# Mutating a nanobody against a Prolixibacter TetR family regulator

Target, a TetR family transcriptional regulator from Prolixibacter (possibly one domain of it): MYTERQLEIIHTGIKLIAEKGLQGLTIKNLSNAIGISEPAIYRHYKNKKEILVNIIDFFSKSTELKITEIAKSDSPSFDKLRLAFEFQFSRLQKNPALISVISSEEIYHGEDYLKEKIRDITLLVAGQLEAIVKEGQAKNEIRDDLPSSQITIIIMGAMRMMMMKWQLFDQKINLVEEGVKILENVLMLISKKEC

Starting nanobody: QVQLQESGGGTVQPGGSLKLSCSAAPEIAFILDTMGWFRQAPGQEREFVAGIDIFSGRTYYADSVKGRFTISRDNAMNAVYLQMNSVKAEDTAVYYCAALVLPGDVYDEENYNYWGQGTQVTVSS

Modelled complex:
């Protein structure tokens, strides 16, 4: 369970990244934005890297729990996939700074533990989505002549390309609407209708 | 700082209707998973009334209000609404807006991270 202070640091940290970029996330800027002393921040986090890890951990846990909830529901497999994508796209659209955190070169070039965190959530999401795909294949909703792992990569690739397009157009595309449109076409292609 | 703000409380006759609103401050809105309503009558423990998953729109109701109350959301306004119909004397309480940031048991008040200050609803002739 996150404390009120931890949540305050998380949402303020994301706001700073949105306003000033990743370099704007500093103990000093957090202290000023929250209105507490730098030593009070240091009691929770030693440096910017720890704050980034906590932001990533929060959204990783949120994603894990949400997709697990969706996967356990009685909904058809396609509805589960729509809800999972709607959830992720809605969060990114409401807080574009999140894509800066997970896609930044600072994460990929300099910090092995941040890279491991991003890899771990990617593998977790892939596994959860693949479970939904396997269920859809067993229910004759999704084609079963292709491996579930390959269908999952195709779905995730479409999602990733949509996020990249959204960034390239200065985040002015309606990510939720356009992302769901792309997903619907992917779902049509993998459907167990007329193979 | 006020993170959740309720409005719409007041006096209503038995059998009447009332609509409560709750808005989330923009700075917390993007980390919320579920918003909902609890109520506390004098001398009683706070109890769950209704909740809504912000992204899926799935709704949850206490048995005592099913069929009479409807929860809805407006994600553009970062708001949820509680439409109270066919109100009864036992609906008299302070109604608290609440929000949780991670998926969990929506009926357990200990899972909620943010609370409003409450709005009084009084059902009287």

The site is mostly helical. On the target, Leu7, Phe58, Leu65 and Phe87 offer hydrophobic surface, with His11, Lys66, Glu69, Lys94 and the loop residues Tyr2 and Asn95 among their neighbours. All three nanobody CDR loops reach it. Numbering is sequential along each chain and follows no antibody scheme.

All structures and effects come from comparing computed models, and none is measured. Every mutation is in the nanobody, and each variant is compared with the template, the best design up to that point.

## Glu110Arg

Predicted affinity falls sharply with Glu110Arg. Glu110 in CDR3 only grazes target Met1, yet with its charge reversed the complex cannot be modelled reliably. So faint a contact does not explain the loss, and the template keeps Glu110.

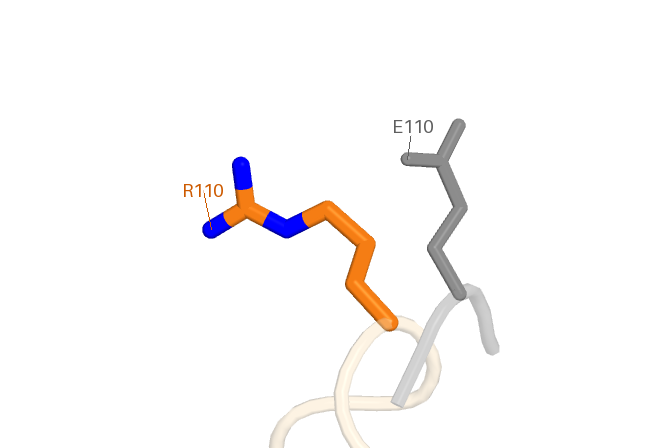
Glu110Arg, with no target residue near enough to draw; close-ups show old side chains in gray, new ones in orange and target residues in blue. Dashes in these pictures mark polar contacts in a single prediction; the text goes by what most predictions agree on, which may be fewer bonds.

## Phe30Glu

Phe30Glu makes the modelled interaction stronger. In CDR1, Phe30 lies against target His11, Ile14 and Asn95, and glutamate trades these contacts for a backbone hydrogen bond with Asn95. This partly polar spot may suit a polar residue better than a bulky ring. The variant becomes the template.

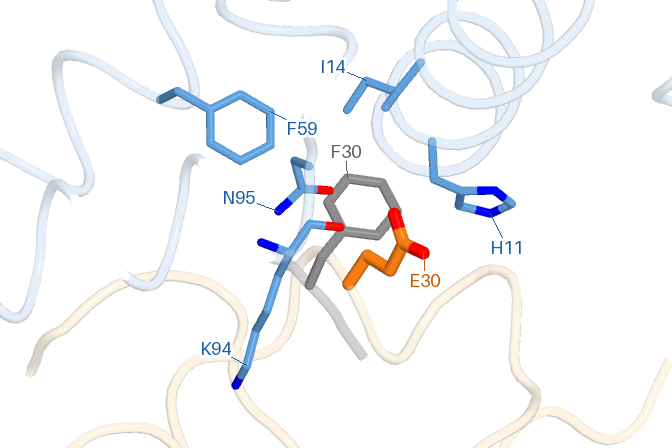
Phe30Glu with target His11, Ile14, Phe59, Lys94 and Asn95.

## Asp53Leu

Asp53Leu is predicted to be very harmful and is dropped. Asp53 in CDR2 forms a salt bridge with target Lys66, despite sitting near the negative Glu69. Leucine cannot pair with the lysine, which probably explains why no dependable binding mode emerges.

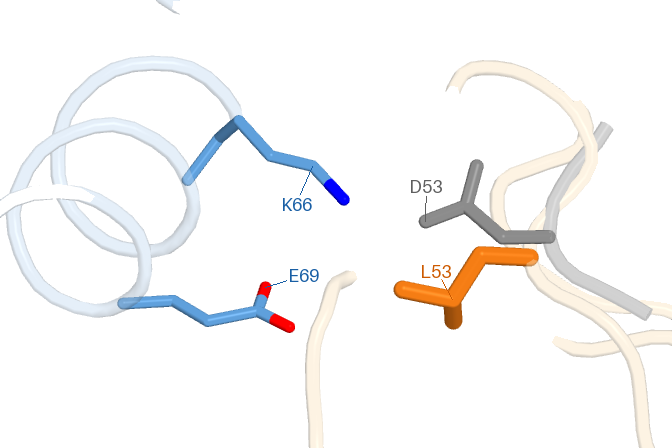
Asp53Leu with target Lys66 and Glu69.

## Phe55Tyr

Predicted affinity holds about level with Phe55Tyr. The CDR2 ring still rests on target Phe87 and Ser90, exchanging Glu86 for Arg91, while nanobody Asn78 gains a hydrogen bond to target Lys94. The added hydroxyl seems tolerated, but Phe55 stays.

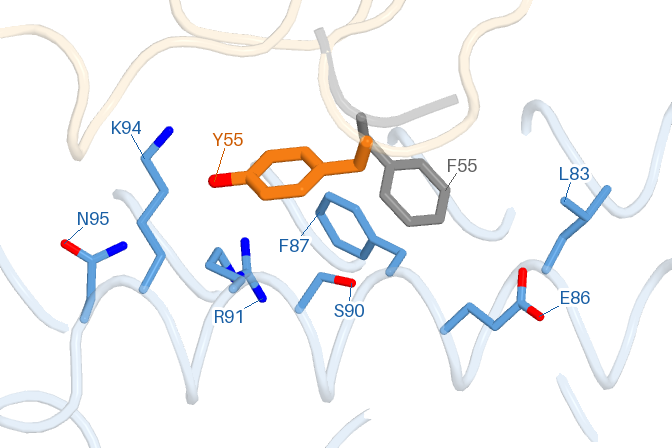
Phe55Tyr with target Glu86, Phe87, Ser90 and Arg91.

## Ala29Ser

Ala29Ser is predicted to be harmless. Ala29 in CDR1 has no lasting contact, whereas Ser29 makes a backbone hydrogen bond with target Lys94. Nanobody Asn78 also bonds to that lysine, and Phe55 shifts from target Glu86 to Arg91. The new bonds bring no net gain, so the template is unchanged.

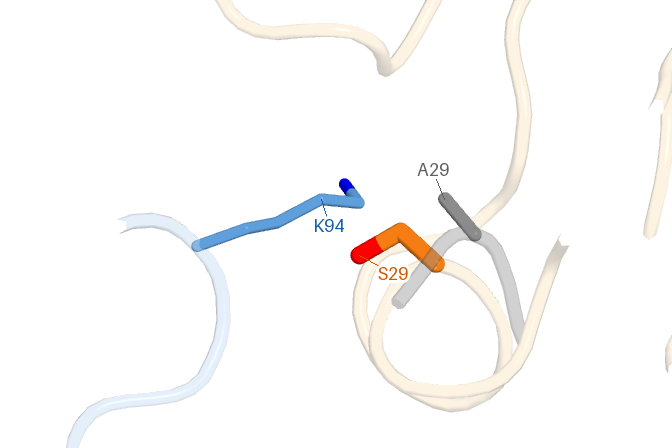
Ala29Ser with target Lys94.

## Pro103Leu

The modelled interaction gets much weaker with Pro103Leu. Pro103 sits against target Leu65 and Lys66, and the leucine variant has no trustworthy placement. Proline restricts the backbone and may hold CDR3 in a shape that fits this helix, so its hydrophobicity may be only part of its role. It is retained.

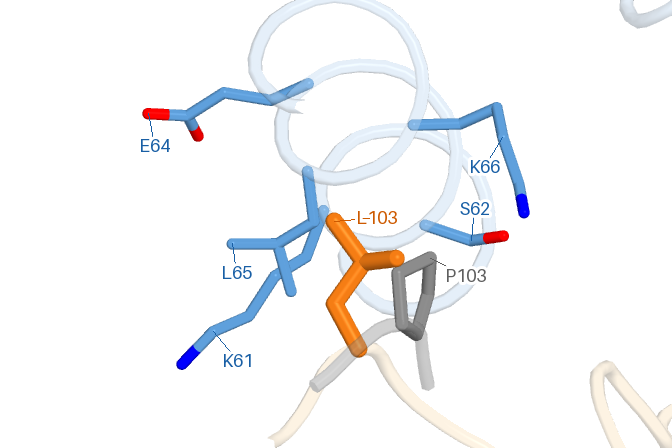
Pro103Leu laid onto the template's pose, with target Ser62, Leu65 and Lys66.

## Asn113Leu

With Asn113Leu, predicted affinity falls. The CDR3 leucine keeps asparagine's contact with target Leu7 and reaches Glu4, as does nanobody Tyr114. However, nanobody Ile31 loses target His11, and Leu102 loses target Lys61. A nonpolar group beside a glutamate may be poor compensation for those losses. Asn113 stays.

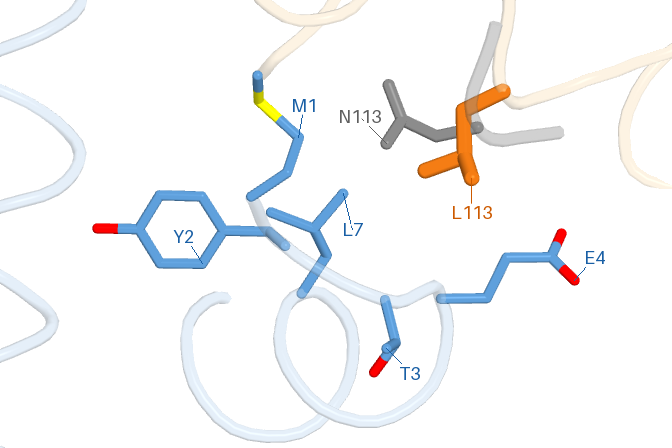
Asn113Leu with target Tyr2, Glu4 and Leu7.

## Phe55Val

Phe55Val lowers predicted affinity substantially and is discarded. Phenylalanine spans target Glu86, Phe87 and Ser90, while valine reaches only Phe87. A new hydrogen bond from nanobody Tyr60 to target Glu69 does not compensate. Since tyrosine is tolerated, the position appears to need a large ring.

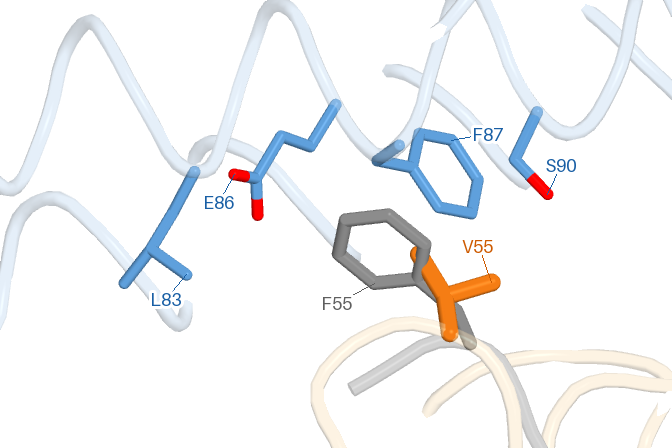
Phe55Val with target Leu83, Glu86, Phe87 and Ser90.

## Ile54Arg + Leu102Asn + Asn113Ile

Together, Ile54Arg + Leu102Asn + Asn113Ile are predicted to be severely harmful, leaving no credible complex. In the template, Ile54 of CDR2 has no persistent contact, Asn113 touches target Leu7, and Leu102 of CDR3 nestles among target Tyr2, Phe58, Lys61, Ser62 and Leu65. A polar amide in that largely hydrophobic patch is a likely cause, but the effects cannot be separated. None is kept.

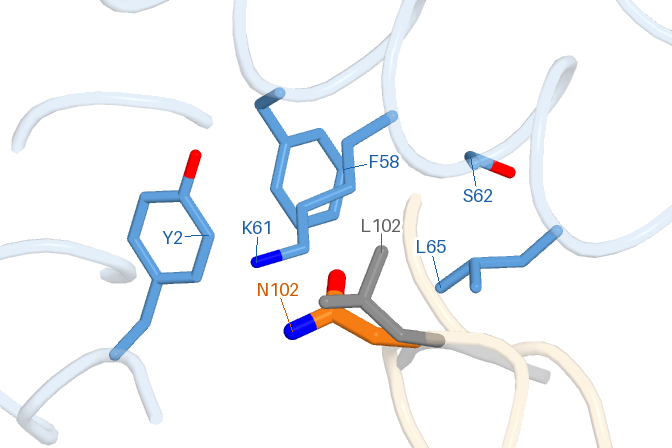
Leu102Asn, from the variant laid onto the template's pose, with target Tyr2, Phe58, Lys61, Ser62 and Leu65.

## Ile31Pro

Ile31Pro weakens the modelled interaction and is set aside. Ile31 in CDR1 touches target Leu7, His11 and Phe58, but proline keeps only His11. Nanobody Asn113 gains a hydrogen bond to the target's Tyr2 backbone, and Tyr114 meets target Glu4. These apparently cannot replace the lost hydrophobic contact.

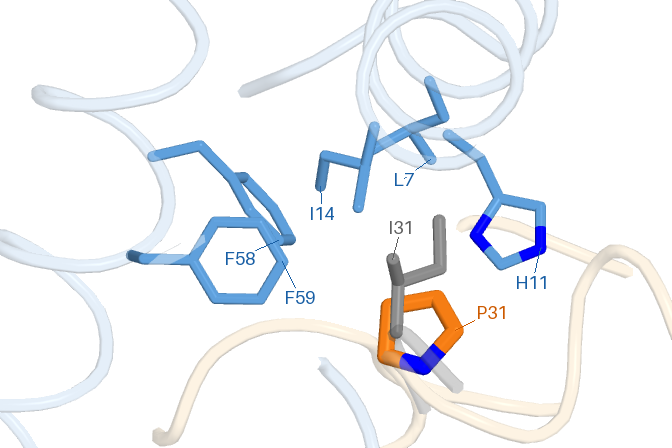
Ile31Pro with target Leu7, His11 and Phe58.

## Ile31Leu

Predicted affinity rises with Ile31Leu. Leucine keeps target Leu7, His11 and Phe58 and adds Phe59, perhaps because it branches farther from the backbone. Nanobody Asn113 and Tyr114 gain the same contacts as in the proline variant, which points to hydrophobic fit at position 31 as the difference. This is the new template.

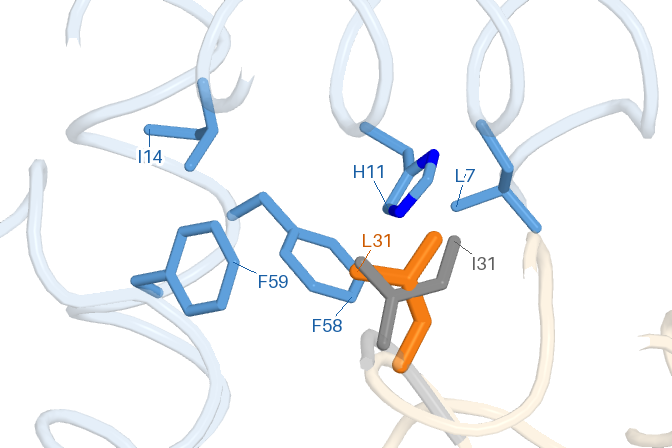
Ile31Leu with target Leu7, His11, Phe58 and Phe59.

## Leu31Ile + Thr34Lys + Leu100Met

Leu31Ile + Thr34Lys + Leu100Met is predicted to be helpful, and all three mutations enter the template. The restored Ile31 keeps target Leu7 and Phe58 but gives up His11 and Phe59. Thr34 in CDR1 has no regular partner, whereas Lys34 forms a salt bridge with target Glu69, though close to the positive Lys66. Neither leucine nor methionine at CDR3 position 100 engages the target consistently. Nanobody Pro103 gains target Ser62, and Asp33 now lies near the similarly charged Glu69.

The salt bridge is a plausible source of the gain, since isoleucine earlier trailed leucine, but no variant separates Lys34 from Met100.

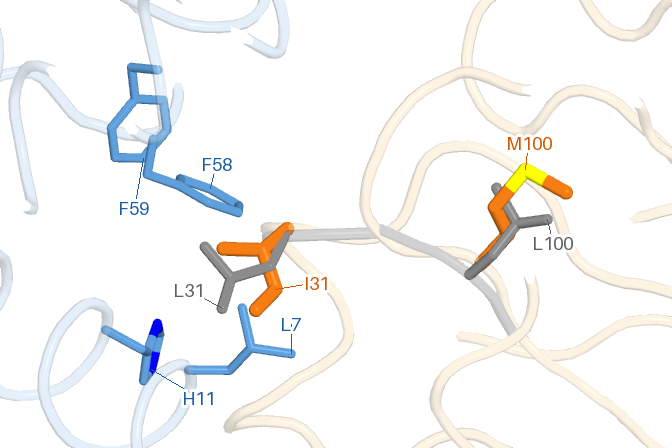
Leu31Ile and Leu100Met with target Leu7, His11, Phe58 and Phe59.

## Glu30Thr

Glu30Thr leaves the modelled interaction about as strong. In this template, Glu30 only brushes target Lys94 and Asn95. Threonine sits against Asn95 and hydrogen-bonds with it, and nanobody Ile31 regains target His11. Meanwhile, nanobody Asn113 loses its bond to target Tyr2, and Tyr114 loses target Glu4. Position 30 evidently needs no charge, though Glu30 stays.

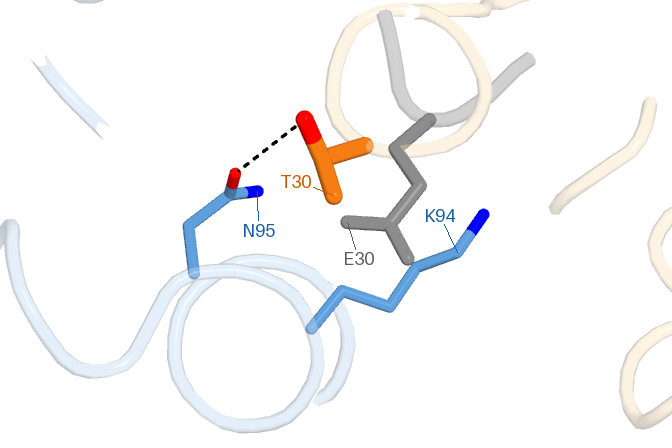
Glu30Thr with target Lys94 and Asn95.

## Phe55Tyr + Leu102Glu + Asn111Thr

Predicted affinity drops steeply with Phe55Tyr + Leu102Glu + Asn111Thr, and the set is rejected. Glu102 keeps target Tyr2 but loses Phe58, Ser62 and Leu65. Tyr55 trades target Leu83 and Glu86 for Lys94, and Thr111 in CDR3 loses asparagine's faint contact with target Met1. Nanobody Asn113 also parts from target Tyr2 and Leu7. Phe55Tyr alone was harmless earlier, so a charge in the hydrophobic patch is the main suspect, although Asn111Thr may contribute.

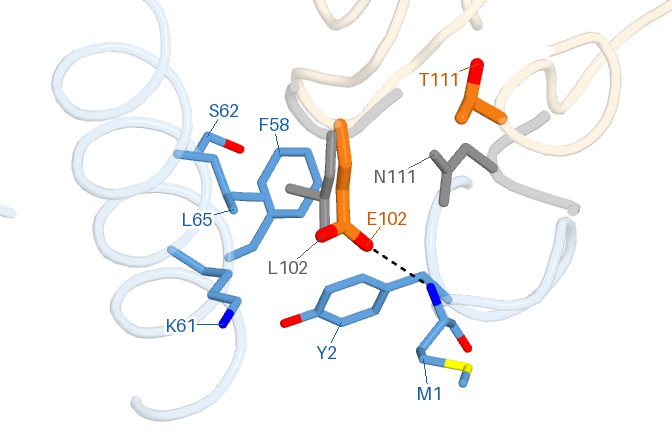
Leu102Glu and Asn111Thr with target Met1, Tyr2, Phe58, Ser62 and Leu65.

## Ala29Ser + Glu30Thr + Phe55Tyr

Ala29Ser + Glu30Thr + Phe55Tyr is predicted to be harmless, as each mutation was alone. Ser29 makes its backbone hydrogen bond with target Lys94, Thr30 leans on Asn95, and Tyr55 keeps Phe87 and Ser90 while swapping Leu83 and Glu86 for Arg91. Nanobody Ile28 and Ile31 gain target His11, but Asn113 loses its bond to target Tyr2, and Tyr114 leaves target Glu4 and Leu7. Gains in CDR1 seem to offset losses in CDR3, and the template stands.

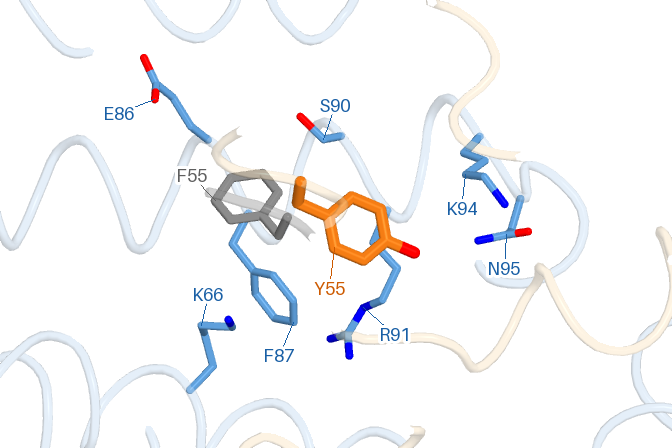
Phe55Tyr with target Phe87, Ser90, Arg91 and Lys94.

## Tyr107Arg

Tyr107Arg has little effect on predicted affinity. Neither side chain at this CDR3 position stays in contact with the target, which may be why so different a residue is tolerated. Tyr107 remains.

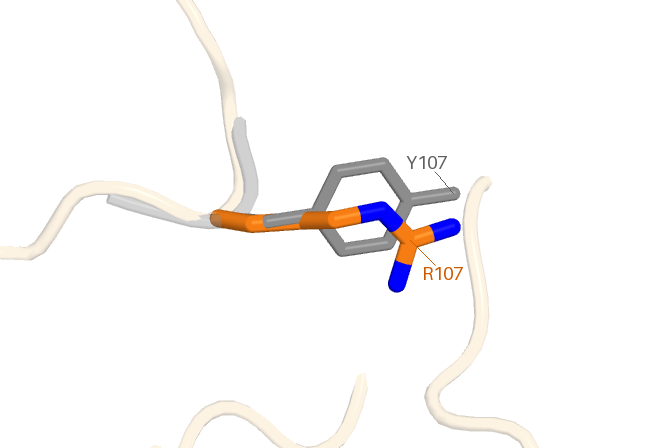
Tyr107Arg, with no target residue near enough to draw.

## Ala29Ser

On the current template, Ala29Ser again leaves the modelled interaction essentially unchanged and is not adopted. This time serine, like alanine, finds no stable partner. The outcome is the same with or without the bond to target Lys94, suggesting that it adds little.

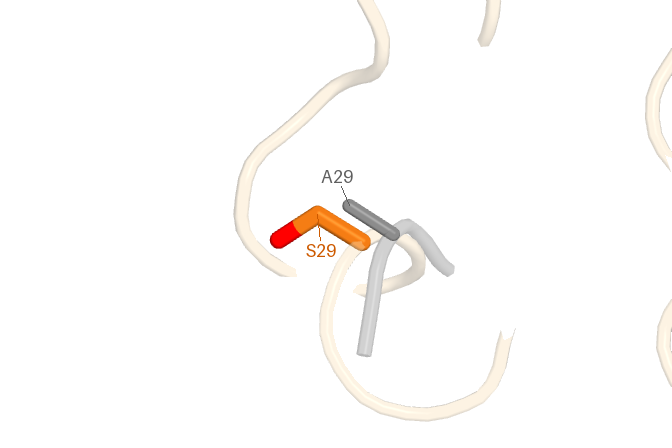
Ala29Ser, with no target residue within drawing range.

## The resulting design

The best design carries Phe30Glu + Thr34Lys + Leu100Met, with position 31 back at isoleucine. Its interface is modelled with confidence, and its predicted affinity is far above that of the start.

Final nanobody: QVQLQESGGGTVQPGGSLKLSCSAAPEIAEILDKMGWFRQAPGQEREFVAGIDIFSGRTYYADSVKGRFTISRDNAMNAVYLQMNSVKAEDTAVYYCAAMVLPGDVYDEENYNYWGQGTQVTVSS

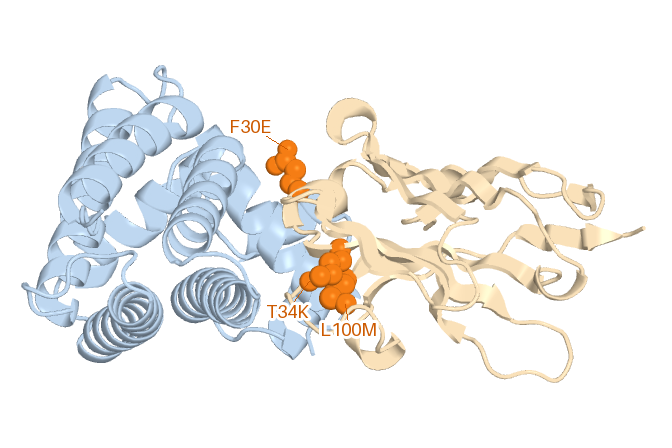
The whole final complex, with the target in pale blue, the nanobody in pale orange and side chains that differ from the start as orange spheres.

## What this target wants from a binder

The predictions favor hydrophobic side chains over the target's Leu7, Phe58 and Leu65, supplied by nanobody position 31, Val101, Leu102 and Pro103. Position 31 suits isoleucine or leucine, with leucine ahead in the direct comparison. Position 55 calls for an aromatic ring against target Phe87 and Ser90.

They also favor complementary charges: nanobody Asp53, alongside Asp33, facing target Lys66, and probably Lys34 facing target Glu69. A polar residue suits position 30 near target Asn95, and asparagine is preferred to leucine at 113. Positions 29 and 107 tolerate the changes tried, and extra hydrogen bonds around target Lys94 and Asn95 do not reliably help.

The models argue against proline at 31, a small side chain at 55, and leucine at 53 or 103. Polar or charged residues at 102 also look unfavorable, although they appear only in combinations. Arginine at 110 is best avoided too, even though the contacts do not show why.